A phenylalanine on a helix stands out at this binding site, where a nanobody's framework and its long CDR3 loop came together around it. The target was the Mrr-like N-terminal domain-containing restriction system protein from Nitrobacteraceae.

Target sequence: MKFVADRPYAKPEAAAKRLLEYALAIEDSQNRIHVEKVNCPFLFQDKASPAEYGAGIKWLIAEGLIQMHESGGHFTLTEKAKQNVC

Starting nanobody (VHH): QLQLQESGPGLVKPSETLSLTCTVSGGSITATGVRWGWIRQPPGKGLEWIGIIDHSGRTDYNPSLENRVTISVDTSKNQFSLKLSSVTAADTAVYYCARSKKSDDIGYYYYYDYRGQGTLVTVSS

A model of the two together, with the target as the first chain:
């Protein structure tokens, strides 16, 4: 019996980890990363919501995994994100 | 209501230039806080980001394509366009134009909020 839509990224940490997966998979991820490169597959392929994306980004910032440019348009991965962190 | 419509040839010969136009209606191409983008999906593969252009004409491109890509704006027609040079069969894909915006209700981070229906471009002899 199913009558509830599945929201695997409803929790901010789950959204953040998915977005980080996309960011780490970018071949040139040592440079600035345009947010569209991670939110395009997250929103259109994963079918996540804009609210889940925003919560995920906030979680990544709060955990020191990304450093967001003041424009909100691109970020860099921190050393914490590049290392083996959980 | 914002609408985005891709247009251009559906068949392009190898080594030639793929050229697409996105017509924007229900909104202004010069709006601040908005970026205009192209994305594509090759058959059986995931979405690939191509690049963006903002209201001031600043562009940024996927490094894997940047030597072949030009995105431009025609404000008089409320359109933006994609040119991809030197195409091969690997460039066969459904091409989408899209709008990226930021808003305070999700933290002022840019995200795609509209995408066109897409247009298939086949690169073939």
């Amino acid at each position: 019996m199913k009558f509830v839509a599945d929201r695997p990224y409803a929790k901010p940490e789950a959204a953040a980890k998915r977005l980080l997966e996309y960011a780490l998979a970018i071949e040139d991820s040592q440079n600035r990363i345009h947010v569209e490169k991670v939110n395009c597959p997250f929103l259109f392929q994963d079918k996540a919501s804009p609210a889940e994306y925003g919560a995920g980004i906030k979680w990544l910032i709060a955990e020191g995994l990304i450093q967001m440019h003041e424009s909100g348009g691109h970020f860099t991965l921190t050393e914490k994100a590049k290392q083996n962190v959980c | 209501q914002l609408q985005l419509q891709e247009s251009g040839p559906g068949l392009v010969k190898p080594s030639e230039t793929l050229s697409l136009t996105c017509t924007v209606s229900g909104g202004s191409i010069t709006a601040t806080g908005v970026r205009w983008g192209w994305i594509r999906q090759p058959p059986g593969k995931g979405l690939e980001w191509i690049g963006i252009i903002d209201h001031s004409g600043r562009t940024d491109y996927n490094p894997s394509l940047e030597n072949r890509v030009t995105i431009s704006v025609d404000t008089s027609k409320n359109q933006f366009s994609l040119k991809l040079s030197s195409v091969t069969a690997a460039d066969t894909a459904v091409y989408y134009c899209a709008r990226s915006k930021k808003s305070d209700d999700i933290g002022y981070y840019y995200y795609y909020d509209y995408r066109g229906q897409g247009t298939l471009v086949t690169v073939s002899s």

All structures and changes in binding here were computed, not measured. Numbering is sequential along each chain, not an antibody scheme.

That phenylalanine was target F44, initially flanked by binder I39, L47, Y112 and R115. Nearby, binder R35 formed a salt bridge with target E36, while I106, Y109 and Y111 of CDR3 gathered around target Y53. This nanobody was the first lead, and each design was built on, and compared with, the current lead.

## Design 1: R35Y+G107S+Y112F

Adding R35Y+G107S+Y112F was predicted to make binding much weaker. The substitutions removed the CDR1 charge that paired with target E36, replaced a flexible CDR3 glycine and took the hydroxyl off the ring beside target F44. The complex could not be modelled reliably, so the cause remained unclear.

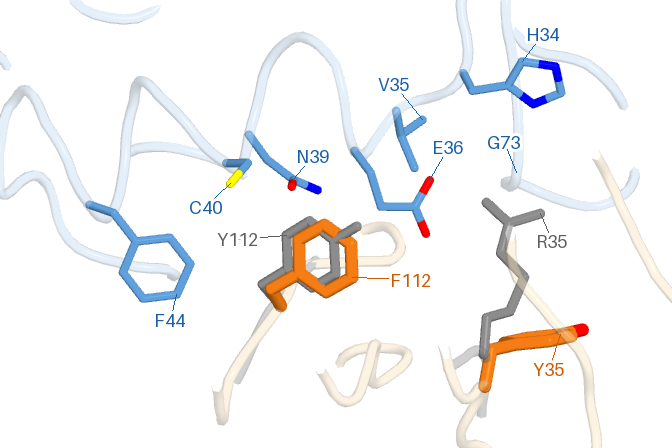
Y112F and R35Y near target E36, F44 and G73, with old side chains gray, new ones orange and target residues blue. These views use one predicted model apiece and draw its polar contacts as dashes; the description keeps to bonds found in a majority of the models.

## Design 2: Y109G+Y111M+Y112L

For Y109G+Y111M+Y112L, predicted binding was sharply down. Binder M111 and L112 kept the contacts of the tyrosines they replaced. Glycine, however, gave up Y109's packing against target Y53, I57, K58, I61 and M68. Uncovering that largely hydrophobic patch was a plausible cause, though binder I106 also lost its packing.

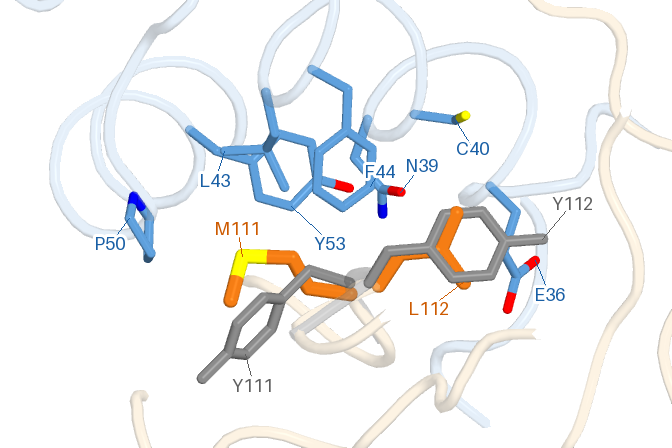
Y112L and Y111M beside target C40, F44, P50 and Y53.

## Design 3: I52H+H55N+Y112P

I52H+H55N+Y112P was a predicted improvement on the current lead. In CDR2, H52 hydrogen-bonded to target E36, a polar partner for a carboxylate that isoleucine had only leaned against. Position 55 made no lasting contact either way. In CDR3, P112 settled against target L43 and F44, giving up the tyrosine's contacts with E36, N39 and C40, and binder R35 lost its salt bridge. No substitution could be credited alone, and all three were carried forward.

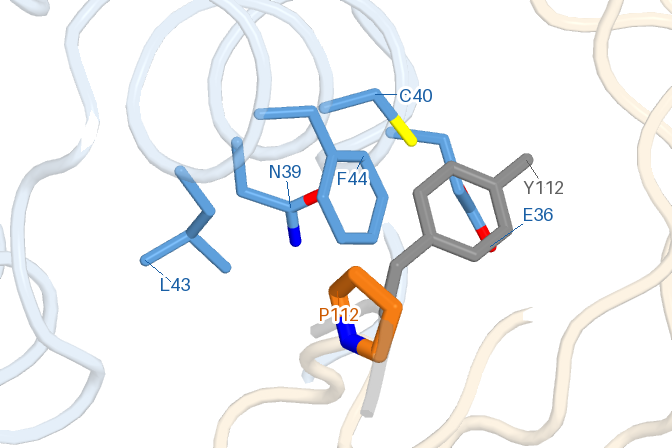
Y112P beside target E36, C40, L43 and F44.

## Design 4: D60N+K102T+I106D

D60N+K102T+I106D made for a much worse binder in the model. Binder N60 and T102 lost hydrogen bonds to target H34 and the S71 backbone, respectively. D106 traded packing against target P50 and A51 for a salt bridge with K58, while binder Y109 slipped off target I57, K58 and I61. The new charge pair apparently could not repay those losses.

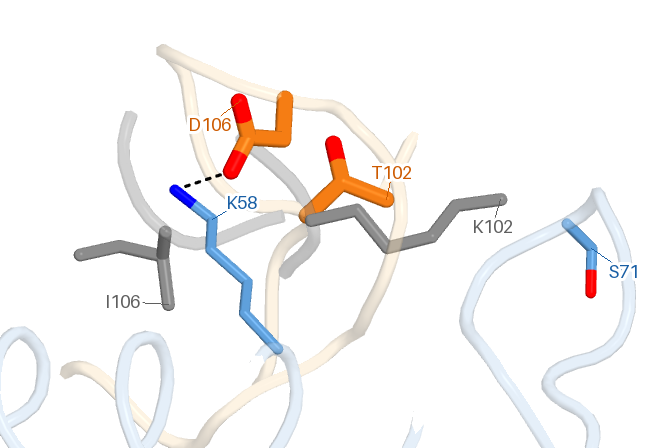
I106D and K102T near target K58 and S71, with the old binder laid onto the new pose.

## Design 5: P112F

P112F brought a large loss in predicted affinity. The ring kept target F44 and reached E36 and C40, but left L43. Binder R35 regained its salt bridge, yet K102 lost its hydrogen bond and I106 its packing. Proline's compact, rigid ring may have helped seat the rest of CDR3.

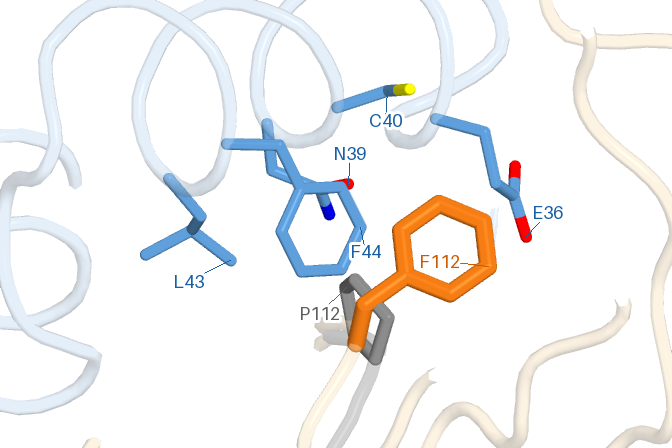
P112F among target E36, C40, L43 and F44.

## Design 6: R35K+G107P+Y109H

With R35K+G107P+Y109H introduced, binding was expected to weaken greatly. Binder H109 hydrogen-bonded to target Y53 and the G72 backbone, but no longer covered I57, K58 or I61. Binder K35 and P107 offered little or no contact, much like their predecessors. Lost hydrophobic coverage or a proline-bent loop could each have contributed.

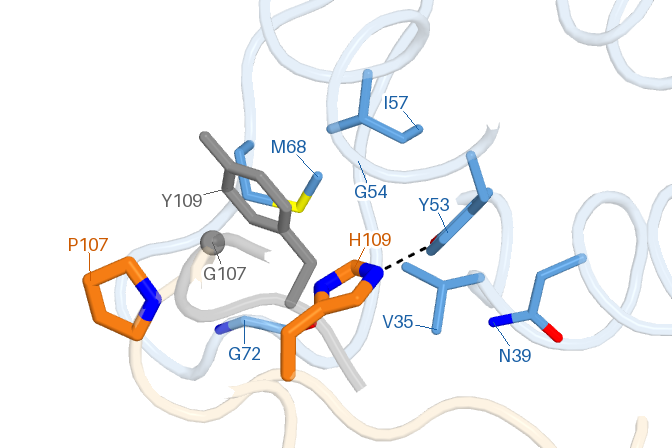
Y109H and G107P near target Y53, I57, M68 and G72.

## Design 7: I106D+G107S+P112F

Adding I106D+G107S+P112F was predicted to loosen binding considerably. D106 left target P50 and A51 and only grazed K58, S107 stayed peripheral, and F112 again exchanged target L43 for E36 and C40. Binder Y109 also lost target I61 and M68. Since P112F had been costly alone, its companions' share was unclear.

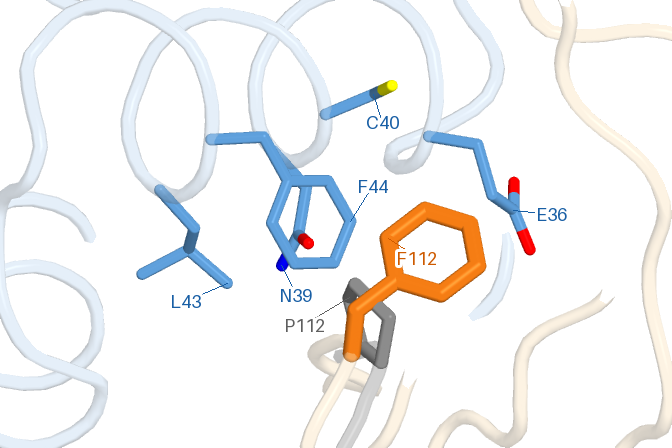
P112F beside target N39, C40, L43 and F44.

## Design 8: Y110H

The computed call for Y110H was that binding went down. Y110 had used its backbone to hydrogen-bond with target N39, Y53 and G72, and histidine lost the Y53 bond. The tyrosine side chain probably helped position that backbone. Elsewhere, binder N62 gained a hydrogen bond to target K37, and binder I106 lost target A51.

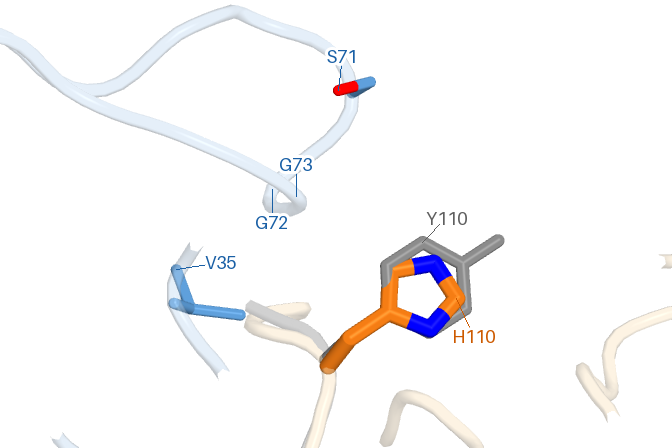
Y110H near target V35, S71, G72 and G73.

## Design 9: D60N

D60N left predicted binding about level with the current lead and was not kept. This CDR2 residue lost its hydrogen bond to target H34 but still rested against it. The charge and bond seemed dispensable, which pointed to K102T, I106D or both as the trouble in design 4.

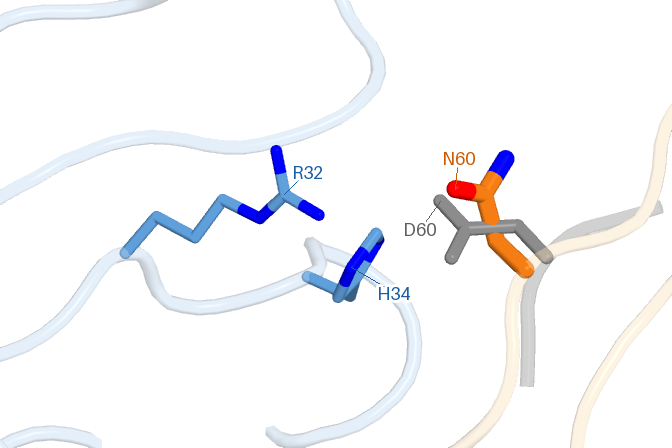
D60N beside target R32 and H34.

## Design 10: Y108G

Y108G made for a better predicted binder and became the current lead. Tyrosine and glycine alike only brushed target S71 and G72. Binder N62 gained its bond to target K37 and binder I106 lost target A51, but both had also happened in design 8, so contacts did not explain the gain. Glycine may have let the loop turn more comfortably.

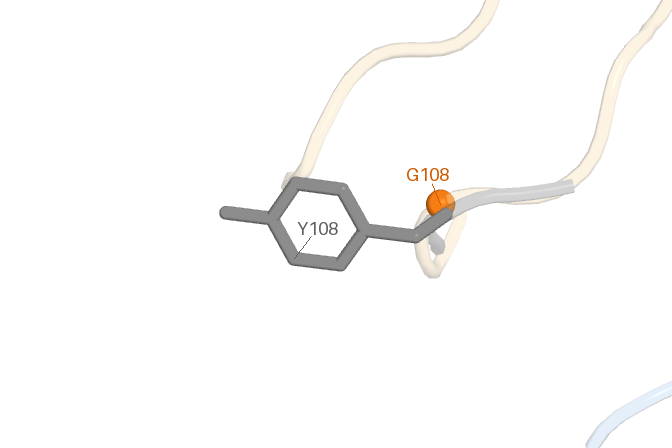
Y108G, with no target residue close enough to be drawn.

## Design 11: I106K+G108K+Y111Q

I106K+G108K+Y111Q showed a steep loss in computed affinity. Q111 preserved contact with target P50 and Y53, but K106 abandoned both, and K108 made only glancing contact. Binder Y109 lost target I61 and M68. As in design 4, a new salt bridge to target K58, here from binder D105, seemed a poor exchange for nonpolar packing.

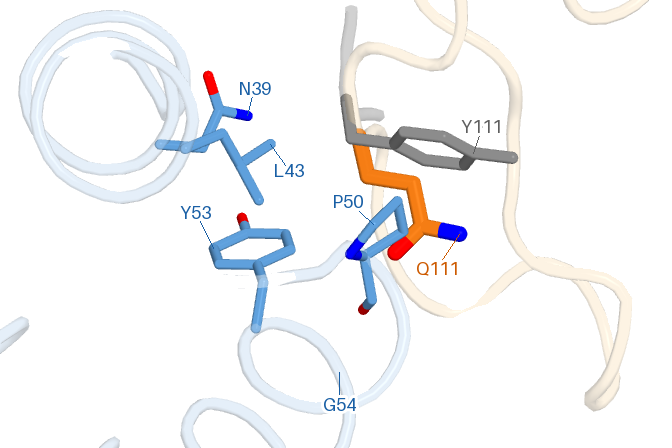
Y111Q beside target L43, P50 and Y53.

## Design 12: Y109F+Y111P+P112A

With Y109F+Y111P+P112A in place, binding was expected to fall a long way. The original residues had covered a stretch of target including F44, P50, Y53 and I61, and no trustworthy pose emerged for their replacements. Moving the proline one position earlier might have distorted CDR3, but there were no contacts to check that against.

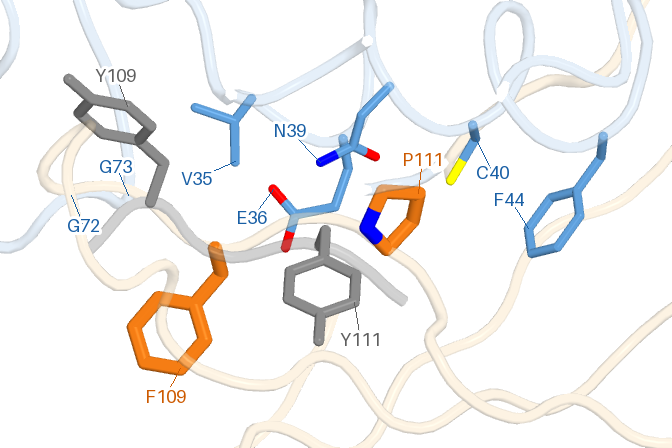
Y109F and Y111P laid onto the earlier design's pose, near target V35, N39, F44 and G72.

## Design 13: R35S+G108S+Y110T

Adding R35S+G108S+Y110T was predicted to make binding far weaker. Binder positions 35 and 108 had little contact to lose. T110 kept the backbone bond to target N39 but lost those to Y53 and G72, while binder I106 and Y109 both shed packing. This fitted the idea that Y110 helped align the loop.

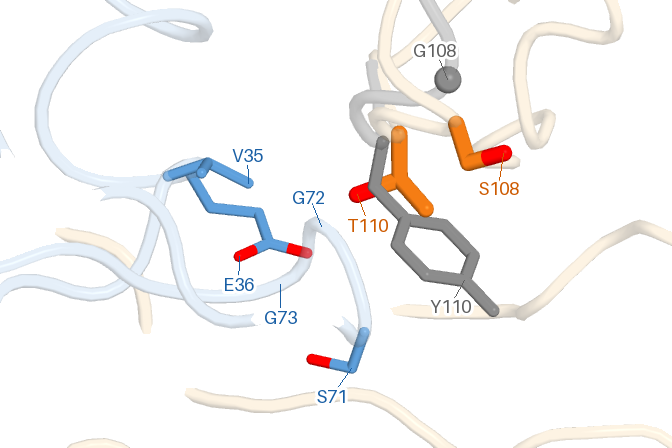
Y110T and G108S near target V35, S71 and G72.

## Design 14: R35K+D60I+G108S

For R35K+D60I+G108S, modelled binding was down heavily. I60 only skimmed target H34, where aspartate had packed, and K35 and S108 contributed little. Binder I106 also lost target Y53. These modest shifts did not clearly explain so large a drop, though losing glycine's flexibility may have mattered.

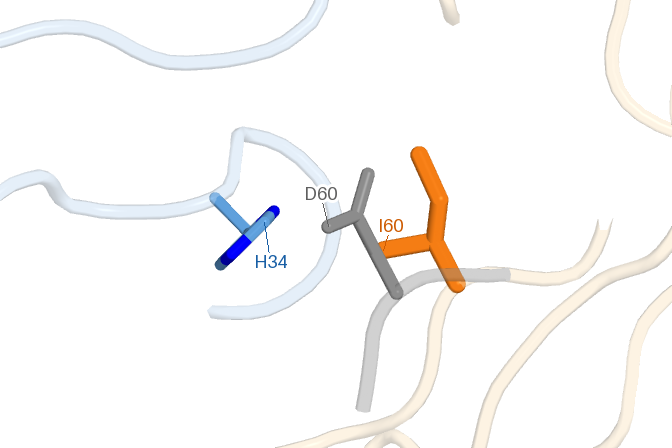
D60I beside target H34.

## Design 15: I106D+G108Y+P112I

I106D+G108Y+P112I was a large predicted step back from the current lead. D106 gave up target P50 and Y53, and Y108 undid the earlier favorable substitution. I112, like phenylalanine before it, contacted target E36 and C40 instead of L43. The framework's I39 and L47 also came off target F44, and binder H52 lost its bond to target E36.

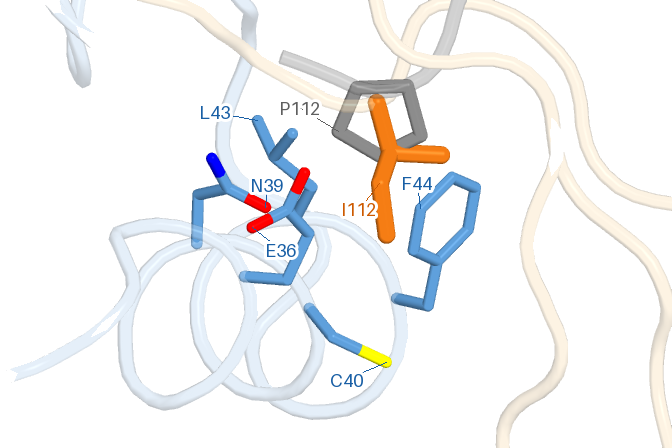
P112I among target E36, C40, L43 and F44.

## Design 16: I106L

I106L made for a far worse binder in the prediction. Isoleucine had nestled against target P50 and Y53, whereas leucine found no stable contact. The two side chains are equal in size and similarly greasy but branch at different carbons, suggesting that this spot depended on shape as well as hydrophobicity.

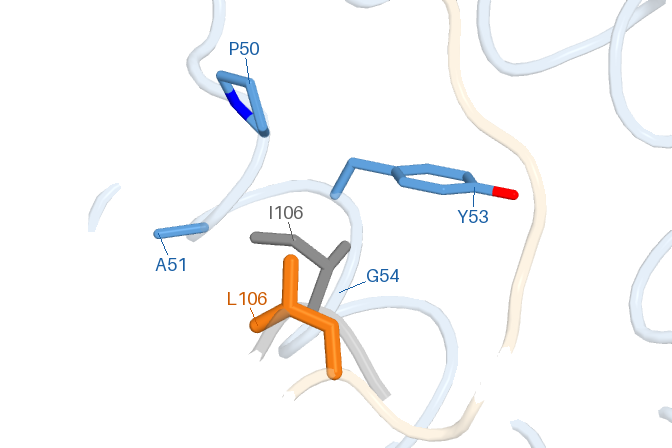
I106L near target P50, A51, Y53 and G54.

## What this target wants

The best design overall was design 10, which carried I52H+H55N+Y108G+Y112P. It was predicted to bind better than the starting nanobody, with a confidently modelled interface.

Final sequence: QLQLQESGPGLVKPSETLSLTCTVSGGSITATGVRWGWIRQPPGKGLEWIGHIDNSGRTDYNPSLENRVTISVDTSKNQFSLKLSSVTAADTAVYYCARSKKSDDIGGYYYPDYRGQGTLVTVSS

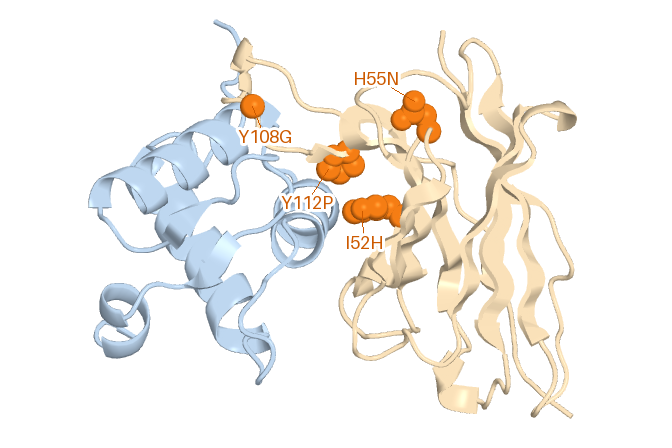
The final complex, with the target pale blue, the binder pale orange and side chains that differ from the start as orange spheres.

The predictions favor a CDR3 that covers the nonpolar surface around target Y53: isoleucine at 106 and tyrosine at 111 against target P50 and Y53, and tyrosine at 109 reaching target I57, I61 and M68. Positions 109 and 111 were only changed alongside others, so their exact needs are less certain. The preferred loop also has glycine at 108, tyrosine at 110 with its backbone hydrogen bonds, and proline at 112 against target L43 and F44.

Around that loop, the favored model keeps framework I39, L47 and R115 on target F44, and binder W49 against target H34, E36 and K37. Polar binder residues H52, N62 and K102 bond to target E36, K37 and the S71 backbone, respectively.

The predictions argue against leucine at binder position 106, and probably a charge there too, as well as smaller residues at 109 or 110 and bulky ones at 112. They also discourage giving up hydrophobic packing for a salt bridge to target K58.